# Substitutions in a minibinder against an ArsR family transcriptional regulator

The target was an ArsR family transcriptional regulator from Tissierellia.

Target sequence: MIDIFKALGDENRMRLVNLLIHAELCVCEIEVMLDLNQSNISRHLKKLKDAGIISSSKDAQWIHYKISDKFINENGLLYNYLELEMQKDKILQGDLNRYMKYKNSNLNCQYIREDKDMVLEMIR

Starting binder sequence: DEEEEKEEEILEILEEMMEEMDEVFEELEETKSPKEVEKEFSKEFKKAAEKYLKKLEKVDDDDDFSDFTLRMRLMIMYLAFIDEFERRQREKQ

Predicted structure:
């Protein structure tokens, strides 16, 4: 309970949660969508995971993050509130627009590894 | 630096509110039926939110974005309490 409240008390962690409501993502994808460095993002992901809000899985060479099924099941009122209210915030919508451009461009983690600056330009 | 100190003060105020509401919730659970607990808690939470919002607005005076974010954080707190209560009621059955 208190861990969830504290974990959601940071603007960048709320941006992470908003993205992960809509997609399962690796760190490098989050990095280009939020324009934050990987160490900063990894620290925030750890706090969200320790609070039980997100879970991770490994797919060959990348770790992917998503909203935890347990969180959705145990915190349904909160999850539904977050999903609805975040759609109203202009900064959070900007992050989703970059995600939609990324998705519509058929990009992936390998493209980011090969040419991060190109990916950043394409989803700008 | 100034923004980080402001956030720390905001968190301290919100933690104070959370402690107050935790005590209110515990007392209601000891004295009221489950349906009464949720209804009475919502009333007490609203009163506390009005009090603590005044404290928070003194720290963060941005009327547009900060005000929306503070109300969102209070709603997150409220729903965390209600989700926990409902989970505990399901486990009793």
């Amino acid at each position: 309970m208190i861990d969830i409240f504290k974990a959601l008390g940071d603007e960048n962690r709320m941006r992470l949660v908003n993205l992960l409501i809509h997609a399962e993502l690796c760190v490098c994808e989050i990095e280009v969508m939020l324009d934050l460095n990987q160490s900063n993002i990894s620290r925030h992901l750890k706090k969200l995971k320790d609070a039980g809000i997100i879970s991770s899985s490994k797919d060959a060479q990348w770790i992917h993050y998503k909203i935890s099924d347990k969180f959705i099941n145990e915190n349904g009122l909160l999850y539904n509130y977050l999903e609805l209210e975040m759609q109203k915030d202009k900064i959070l919508q900007g992050d989703l627009n970059r995600y939609m451009k990324y998705k519509n461009s058929n990009l992936n983690c390998q493209y980011i590894r090969e040419d991060k600056d190109m990916v950043l330009e394409m989803i700008r | 630096d100034e923004e980080e100190e402001k956030e720390e003060e905001i968190l301290e105020i919100l933690e104070e509110m959370m402690e107050e509401m935790d005590e209110v919730f515990e007392e209601l659970e000891e004295t009221k039926s489950p349906k009464e607990v949720e209804k009475e808690f919502s009333k007490e939470f609203k009163k506390a939110a009005e009090k603590y919002l005044k404290k928070l607005e003194k720290v963060d005076d941005d009327d547009d974005f900060s005000d929306f974010t503070l109300r969102m954080r209070l709603m997150i707190m409220y729903l965390a309490f209600i989700d926990e209560f409902e989970r505990r009621q399901r486990e009793k059955q």

Every structure and outcome described here came from computational prediction, and none was measured.

## E15W/D22E/M75L

In the binder's first helix, E15 formed a salt bridge with target K6 and D22 grazed target M1, while M75 in the third helix lay against target Y81. Replacing all three was predicted to impair binding severely, and the starting design remained the current lead. The variant had no reliable placement on the target, and the damage could not be assigned to any one substitution.

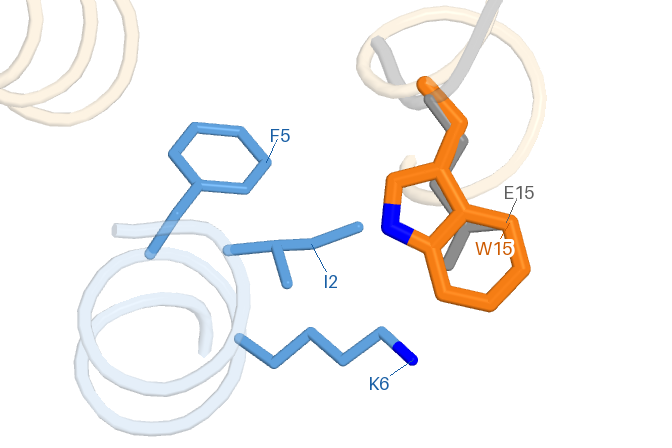
E15W beside target I2, F5 and K6, with the old side chain in gray, the new one in orange and target residues in blue. In every panel, a dashed line is a polar contact in that particular model; the text follows the consensus of the predictions, so the two can differ.

## R73T

Binder R73, in the third helix, rested on target G9 and hydrogen-bonded to its backbone. With threonine there, the modelled interaction became much weaker, and no convincing complex emerged. Threonine was probably too short to reach the same patch, and its β-branched side chain is also less comfortable in a helix.

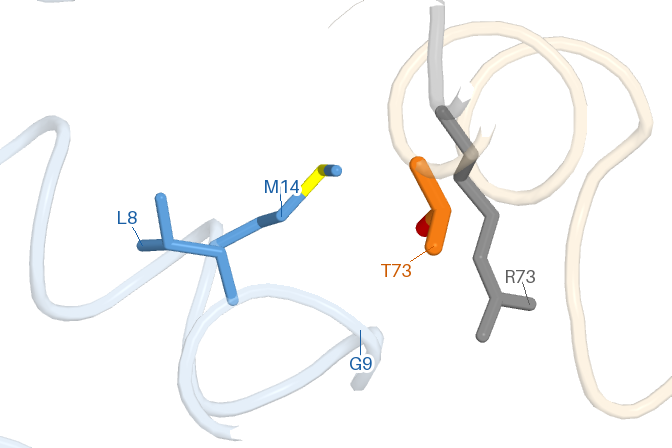
R73T with target L8, G9 and M14.

## L14R

Binder L14 packed against target F5 from the first helix. Arginine in its place was predicted to impair binding greatly, leaving the binding mode unresolved. Leucine offers a compact nonpolar surface to an aromatic ring, and a long, charged side chain was presumably hard to accommodate in the same space.

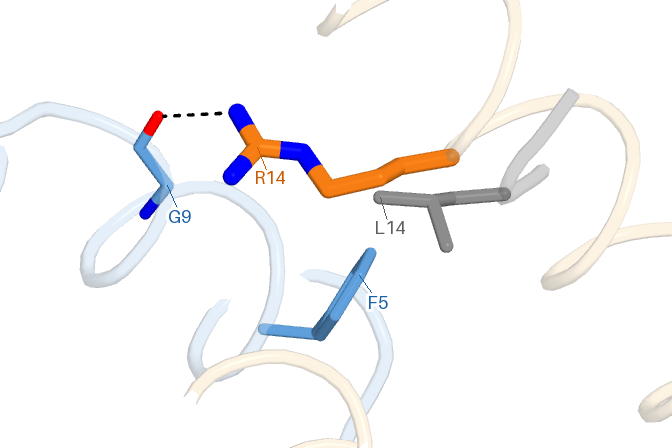
L14R near target F5 and G9.

## I76K/D83A/E86K

These substitutions all fell in the binder's third helix. I76 sat among target L8, L78 and L82, and E86 brushed target L77. Binder D83 touched target N75 and L77 and hydrogen-bonded to the backbone of L77 and L78.

The modelled interaction weakened sharply, with no dependable pose. Burying a lysine among leucines could have been responsible, as could removing the aspartate's hydrogen bonds, but the variant did not separate the effects.

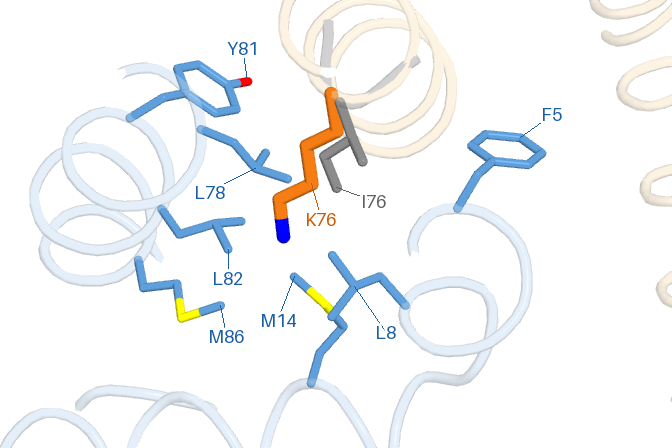
I76K, with the variant laid onto the earlier design's pose, among target F5, L8, M14, L78, Y81, L82 and M86.

## I76R

Here binder I76 alone was replaced, at its contact with target L8, L78 and L82. Predicted binding fell far below that of the current lead, and the binder could not be placed with confidence. A charge at this position was thus damaging by itself, most likely because the target's leucines offered nothing to compensate for stripping water from it.

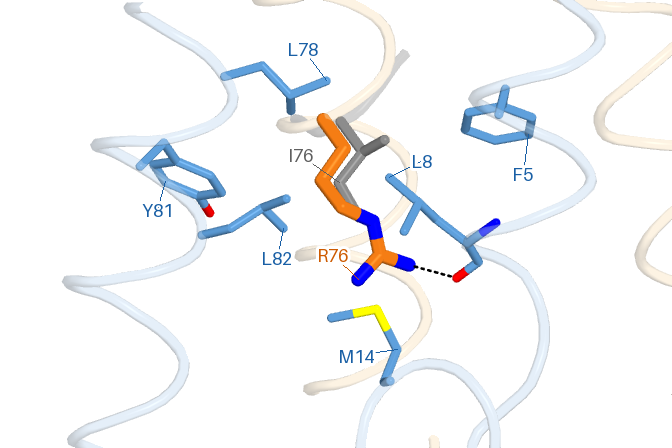
I76R among target F5, L8, M14, L78, Y81 and L82.

## L79F

Binder L79, a helical turn beyond I76, contacted target L77, L78 and Y81. Phenylalanine was predicted to impair binding and was not kept. The ring retained the same partners, while binder I76 gained contact with target F5 and binder E15 lost its packing against target K6. This suggested that the extra bulk shifted the binder into a poorer fit.

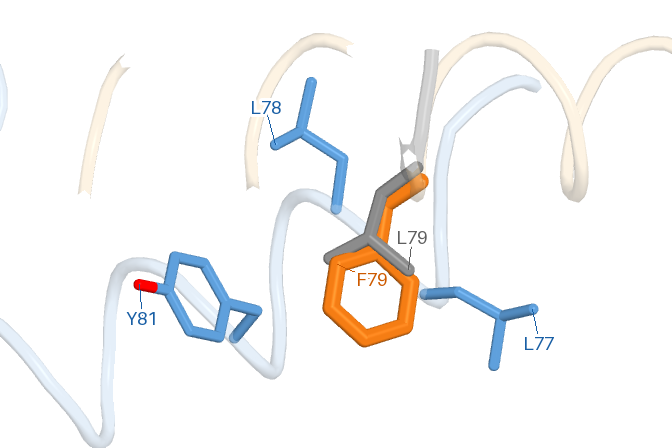
L79F against target L77, L78 and Y81.

## L14I

Binder L14, the neighbour of target F5, was exchanged for its isomer. The modelled interaction became far weaker and lacked a well-defined geometry. Since size and hydrophobicity hardly changed, shape was the likely cause: isoleucine branches closer to the backbone, which could have disturbed the contact with F5 or the binder's own packing.

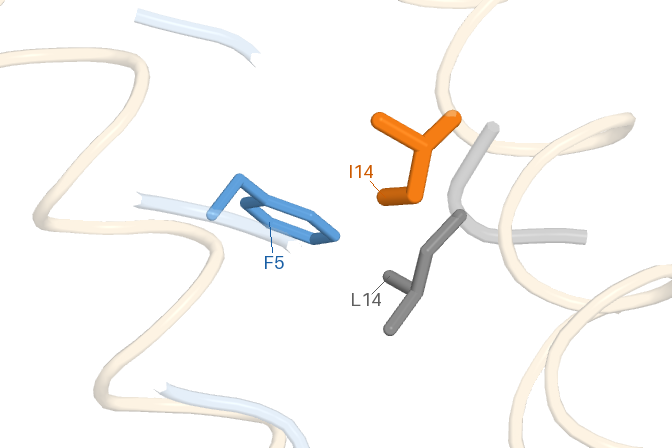
L14I next to target F5.

## D22G

D22, in the binder's first helix, made only glancing contact with target M1. Glycine there was predicted to impair binding, and no trustworthy pose was obtained. So marginal a contact did not readily explain the loss, although glycine's flexibility may have destabilized the helix.

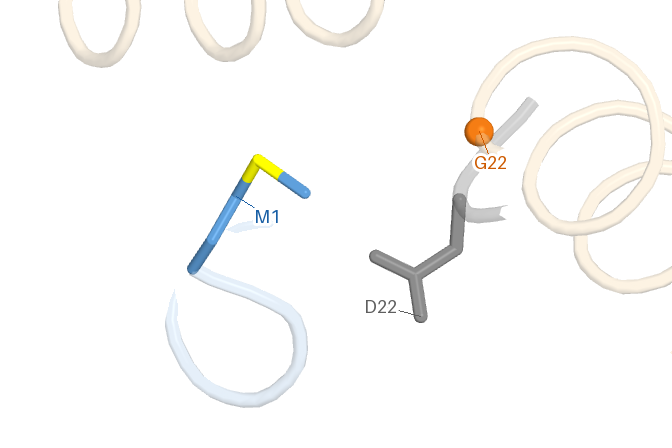
D22G near target M1.

## E15V

Valine replaced binder E15, which packed against target K6 and paired with its charge. The modelled interaction became much stronger, and this variant became the current lead.

V15 only skimmed target I2 and K6, so the new contacts did not account for the size of the gain. Exposed salt bridges often contribute little, and a small nonpolar residue may have been cheaper to shield from water beside target I2. The earlier tryptophan was much bulkier and came with other substitutions, so it offered no clean comparison.

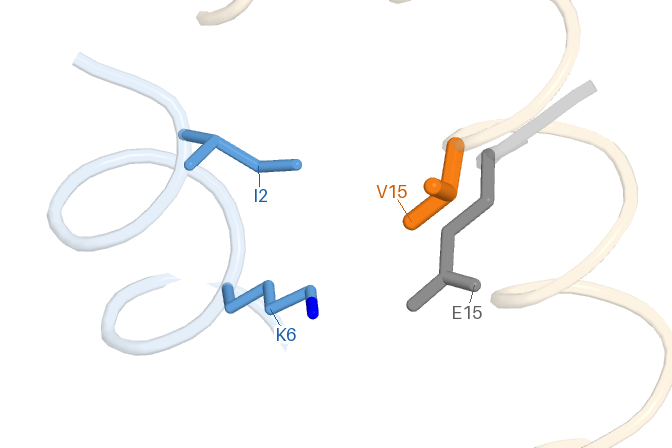
E15V with target I2 and K6.

## L11F/I76L/F81V

In the current lead, first-helix L11 lightly touched target F5, I76 nestled among target L8, L78 and L82, and third-helix F81 lay against target M1. Together the substitutions were predicted to impair binding heavily, and the complex became uncertain. All three positions stayed hydrophobic, which pointed to a problem of shape without showing where it lay.

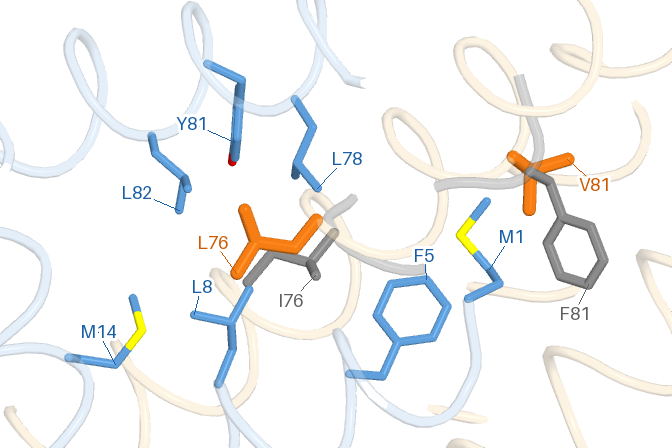
I76L and F81V with target M1, F5, L8, M14, L78, Y81 and L82.

## L11M

Binder L11, with its faint contact to target F5, was now changed alone. Methionine was predicted to improve binding and joined E15V in the current lead. M11 packed against both F5 and K6 of the target. Its longer, unbranched chain probably let it settle onto a surface that leucine had scarcely reached.

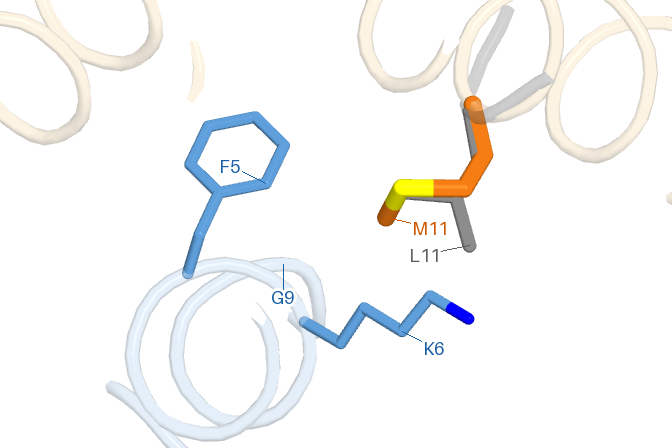
L11M beside target F5, K6 and G9.

## F68W/R73K/M77F

F68, in a binder loop, touched target G9 and M14. In the third helix, R73 still rested on target G9, and M77 met target F5. The modelled interaction was much weaker after these substitutions.

K73 and F77 kept their predecessors' partners, but W68 lay against target D89 instead, and binder M18 lost contact with target M1. The larger indole may not have fitted the old site, though either accompanying substitution could have contributed.

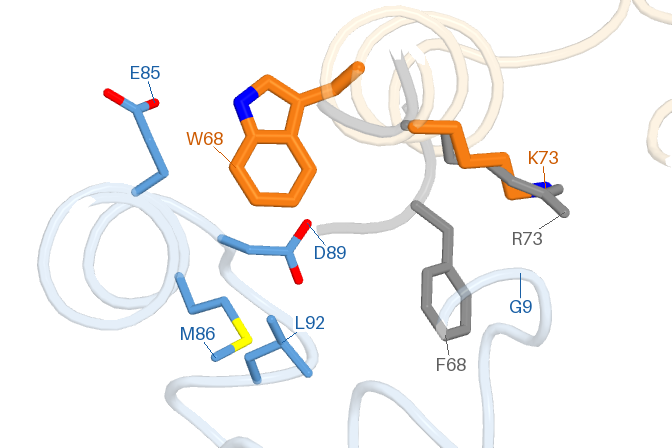
F68W and R73K, with the old binder laid onto the new pose, near target G9, E85, M86, D89 and L92.

## S66A

Binder S66 lay in the same loop and had no persistent contact with the target. Alanine was predicted to impair binding. It made no lasting contact either, so the interface gave no direct explanation. The serine hydroxyl may have helped set the loop's conformation.

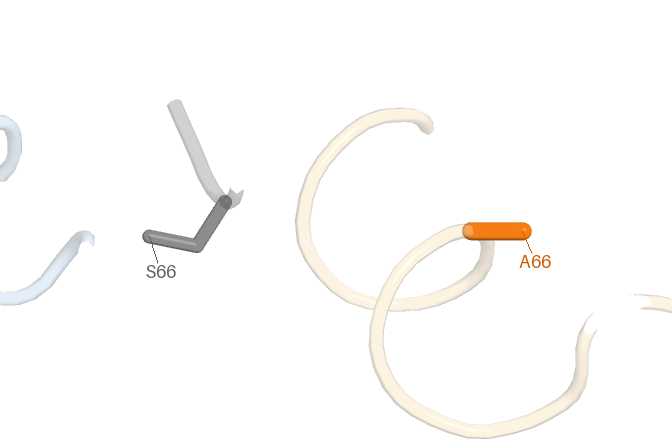
S66A, with the old binder laid onto the new pose and no target residue near enough to draw.

## F65V

The adjacent binder residue, F65, just reached target E11. Valine left predicted binding essentially unchanged, and the current lead was retained. V65 had no steady partner, while binder M11 gained contact with target G9 and binder E84 with target M1. The ring apparently contributed little, or these gains offset its loss.

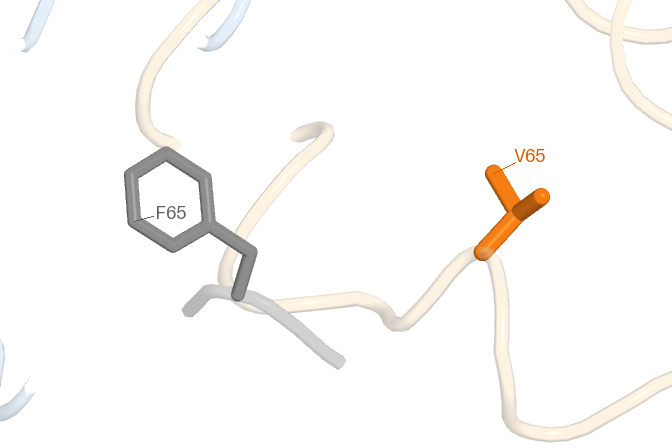
F65V, with the old binder laid onto the new pose and no target residue within drawing range.

## L14I alongside M11 and V15

Binder L14 still lay against target F5 when isoleucine was tried again, now with M11 and V15 nearby. The modelled interaction weakened drastically, and the pose was once more unresolved. The same result in both backgrounds supported a specific need for leucine's shape.

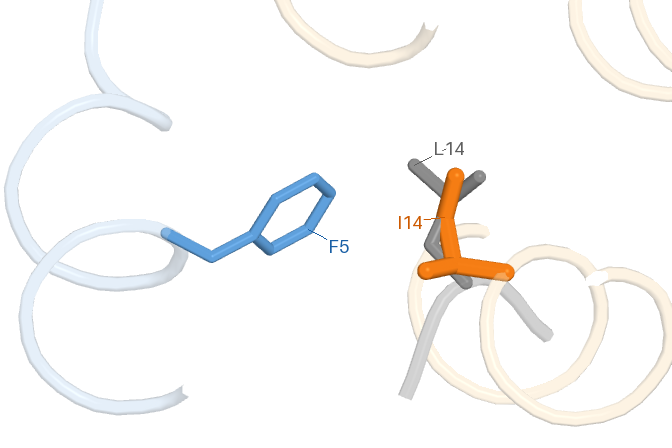
L14I shown with target F5.

## R73K/I76F/D83L

Along the binder's third helix, R73 contacted target G9, and I76 contacted target L8, L78 and L82. Binder D83 lay beside target N75 and L77, bonding to the L77 and L78 backbone. This combination was predicted to impair binding severely and gave no credible complex. Phenylalanine may have crowded the target's leucines, and a leucine side chain cannot accept hydrogen bonds, but the individual costs remained unknown.

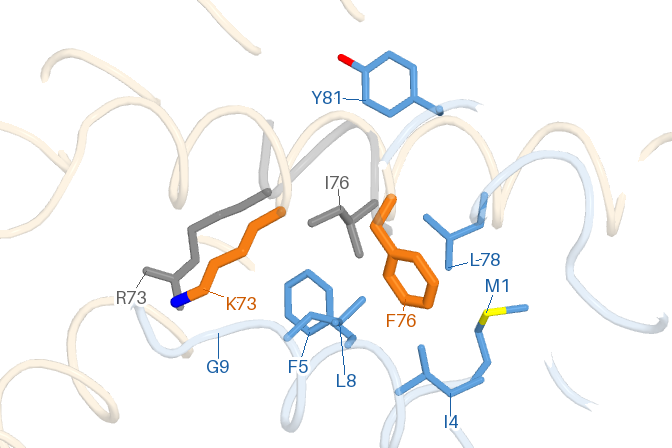
I76F and R73K with target M1, I4, F5, L8, G9, L78 and Y81.

## R73Q

Glutamine took the place of binder R73 over target G9. The modelled interaction got weaker, so arginine stayed.

Q73 hydrogen-bonded to the backbone of target L8. Binder M11 traded target K6 for G9, while binder V15 and E84 picked up target K6 and M1, respectively. These contacts apparently did not make up for arginine's longer reach or its charge, in keeping with the earlier loss on changing to threonine.

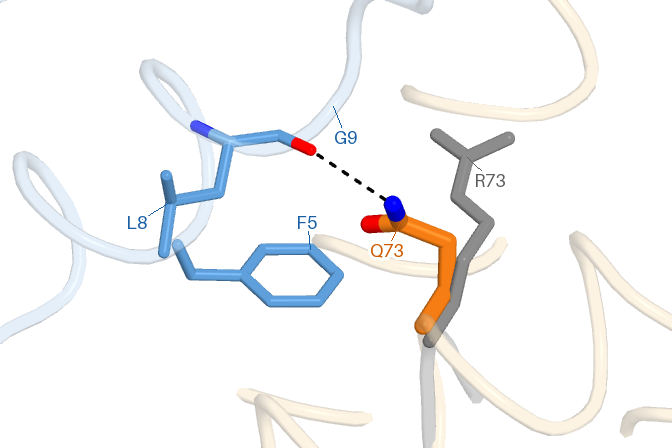
R73Q near target F5, L8 and G9.

## F65V/S66A/R73L

This variant changed binder F65, which grazed target E11, along with S66, which had no stable partner, and R73, which covered target G9. It was predicted to impair binding.

Neither new loop residue engaged the target, and L73 packed against target F5 instead of G9. Binder M11 again moved from target K6 to G9, and binder E84 reached target M1. Because S66A had been unfavorable alone, the decline could not be pinned on leucine.

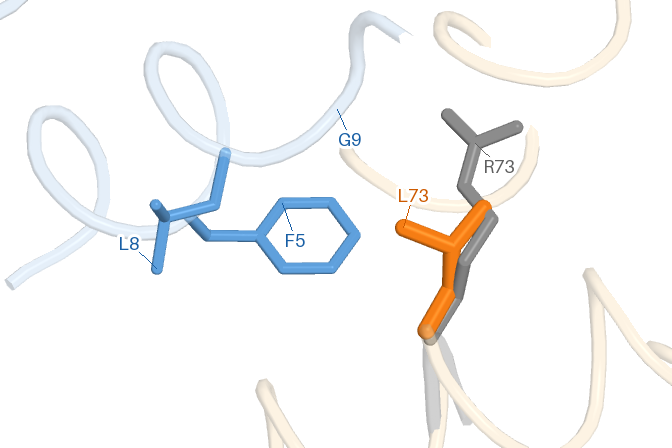
R73L with target F5, L8 and G9.

## S66A/A80L/R88Q

A80, in the binder's third helix, touched only target M1. Neither S66 in the loop nor R88 farther along the helix held a steady target contact. The modelled interaction grew stronger, and all three substitutions entered the current lead.

L80 packed against target M1, I4, F5 and L78, whereas A66 and Q88 remained without partners. Filling hydrophobic space that alanine had left open was the most plausible explanation, especially as S66A alone had been unfavorable. However, A80L was never tested alone, and a contribution from R88Q could not be excluded.

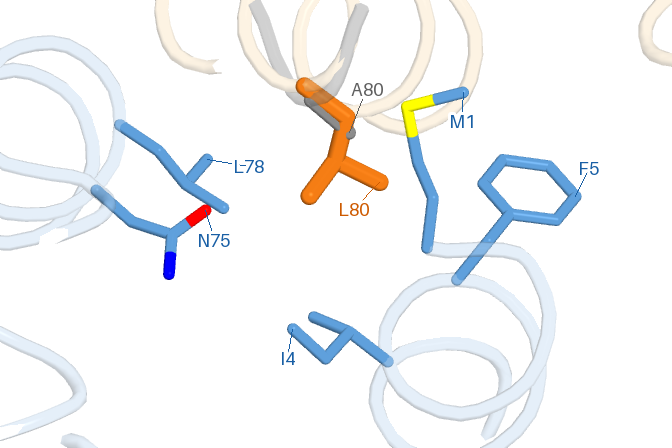
A80L among target M1, I4, F5, N75 and L78.

## L11M/E15V/S66A/A80L/R88Q

The best design overall carried these five substitutions. It had a confidently modelled interface and was predicted to bind far better than the starting design.

Final binder sequence: DEEEEKEEEIMEILVEMMEEMDEVFEELEETKSPKEVEKEFSKEFKKAAEKYLKKLEKVDDDDDFADFTLRMRLMIMYLLFIDEFERQQREKQ

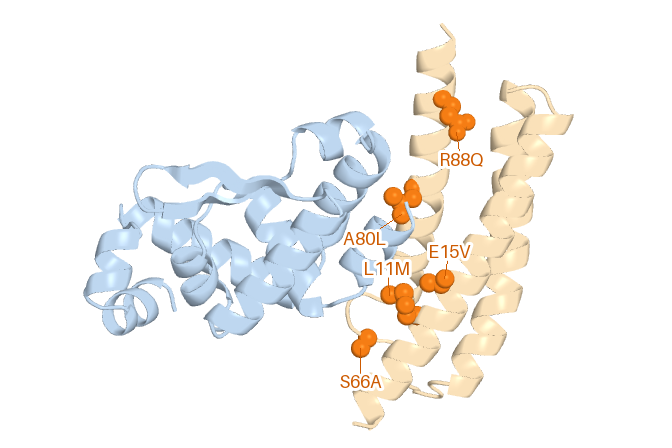
The whole final complex, with the target in pale blue, the binder in pale orange and side chains that differ from the start as orange spheres.

The predictions favored a binder that covered the target's hydrophobic surface with closely fitted nonpolar side chains from two helices. In the first helix, binder M11, L14 and M18 gathered around target F5, and V15 met target I2. The preferred residues were flexible methionine at 11, leucine rather than isoleucine or arginine at 14, and valine at 15, even at the price of a salt bridge.

In the third helix, binder I76 and L79 engaged the target's leucines, and L80 spanned target M1, I4, F5 and L78. Medium-sized aliphatic side chains appeared best suited to these positions. Around them, binder M72 and M75 met target Y81, while binder M77, F81 and I82 met target F5, M1 and L77, respectively, although none was varied alone.

Polar contacts finished one edge. Binder D83 hydrogen-bonded to the backbone of target G76, L77 and L78, where a helix begins and a carboxylate suits the exposed amides. Binder R87 bonded to the backbone of target E74. The predictions favored keeping arginine at binder position 73, although it was not among the final design's main contacts, and probably aspartate at 83, which was replaced only in combinations.

On the binder, they disfavored positive charge at 14 or 76, an aromatic ring at 79 and glycine at 22. Even conservative exchanges at well-packed positions could carry a large predicted cost, and the gains came with changes at lightly packed or peripheral sites.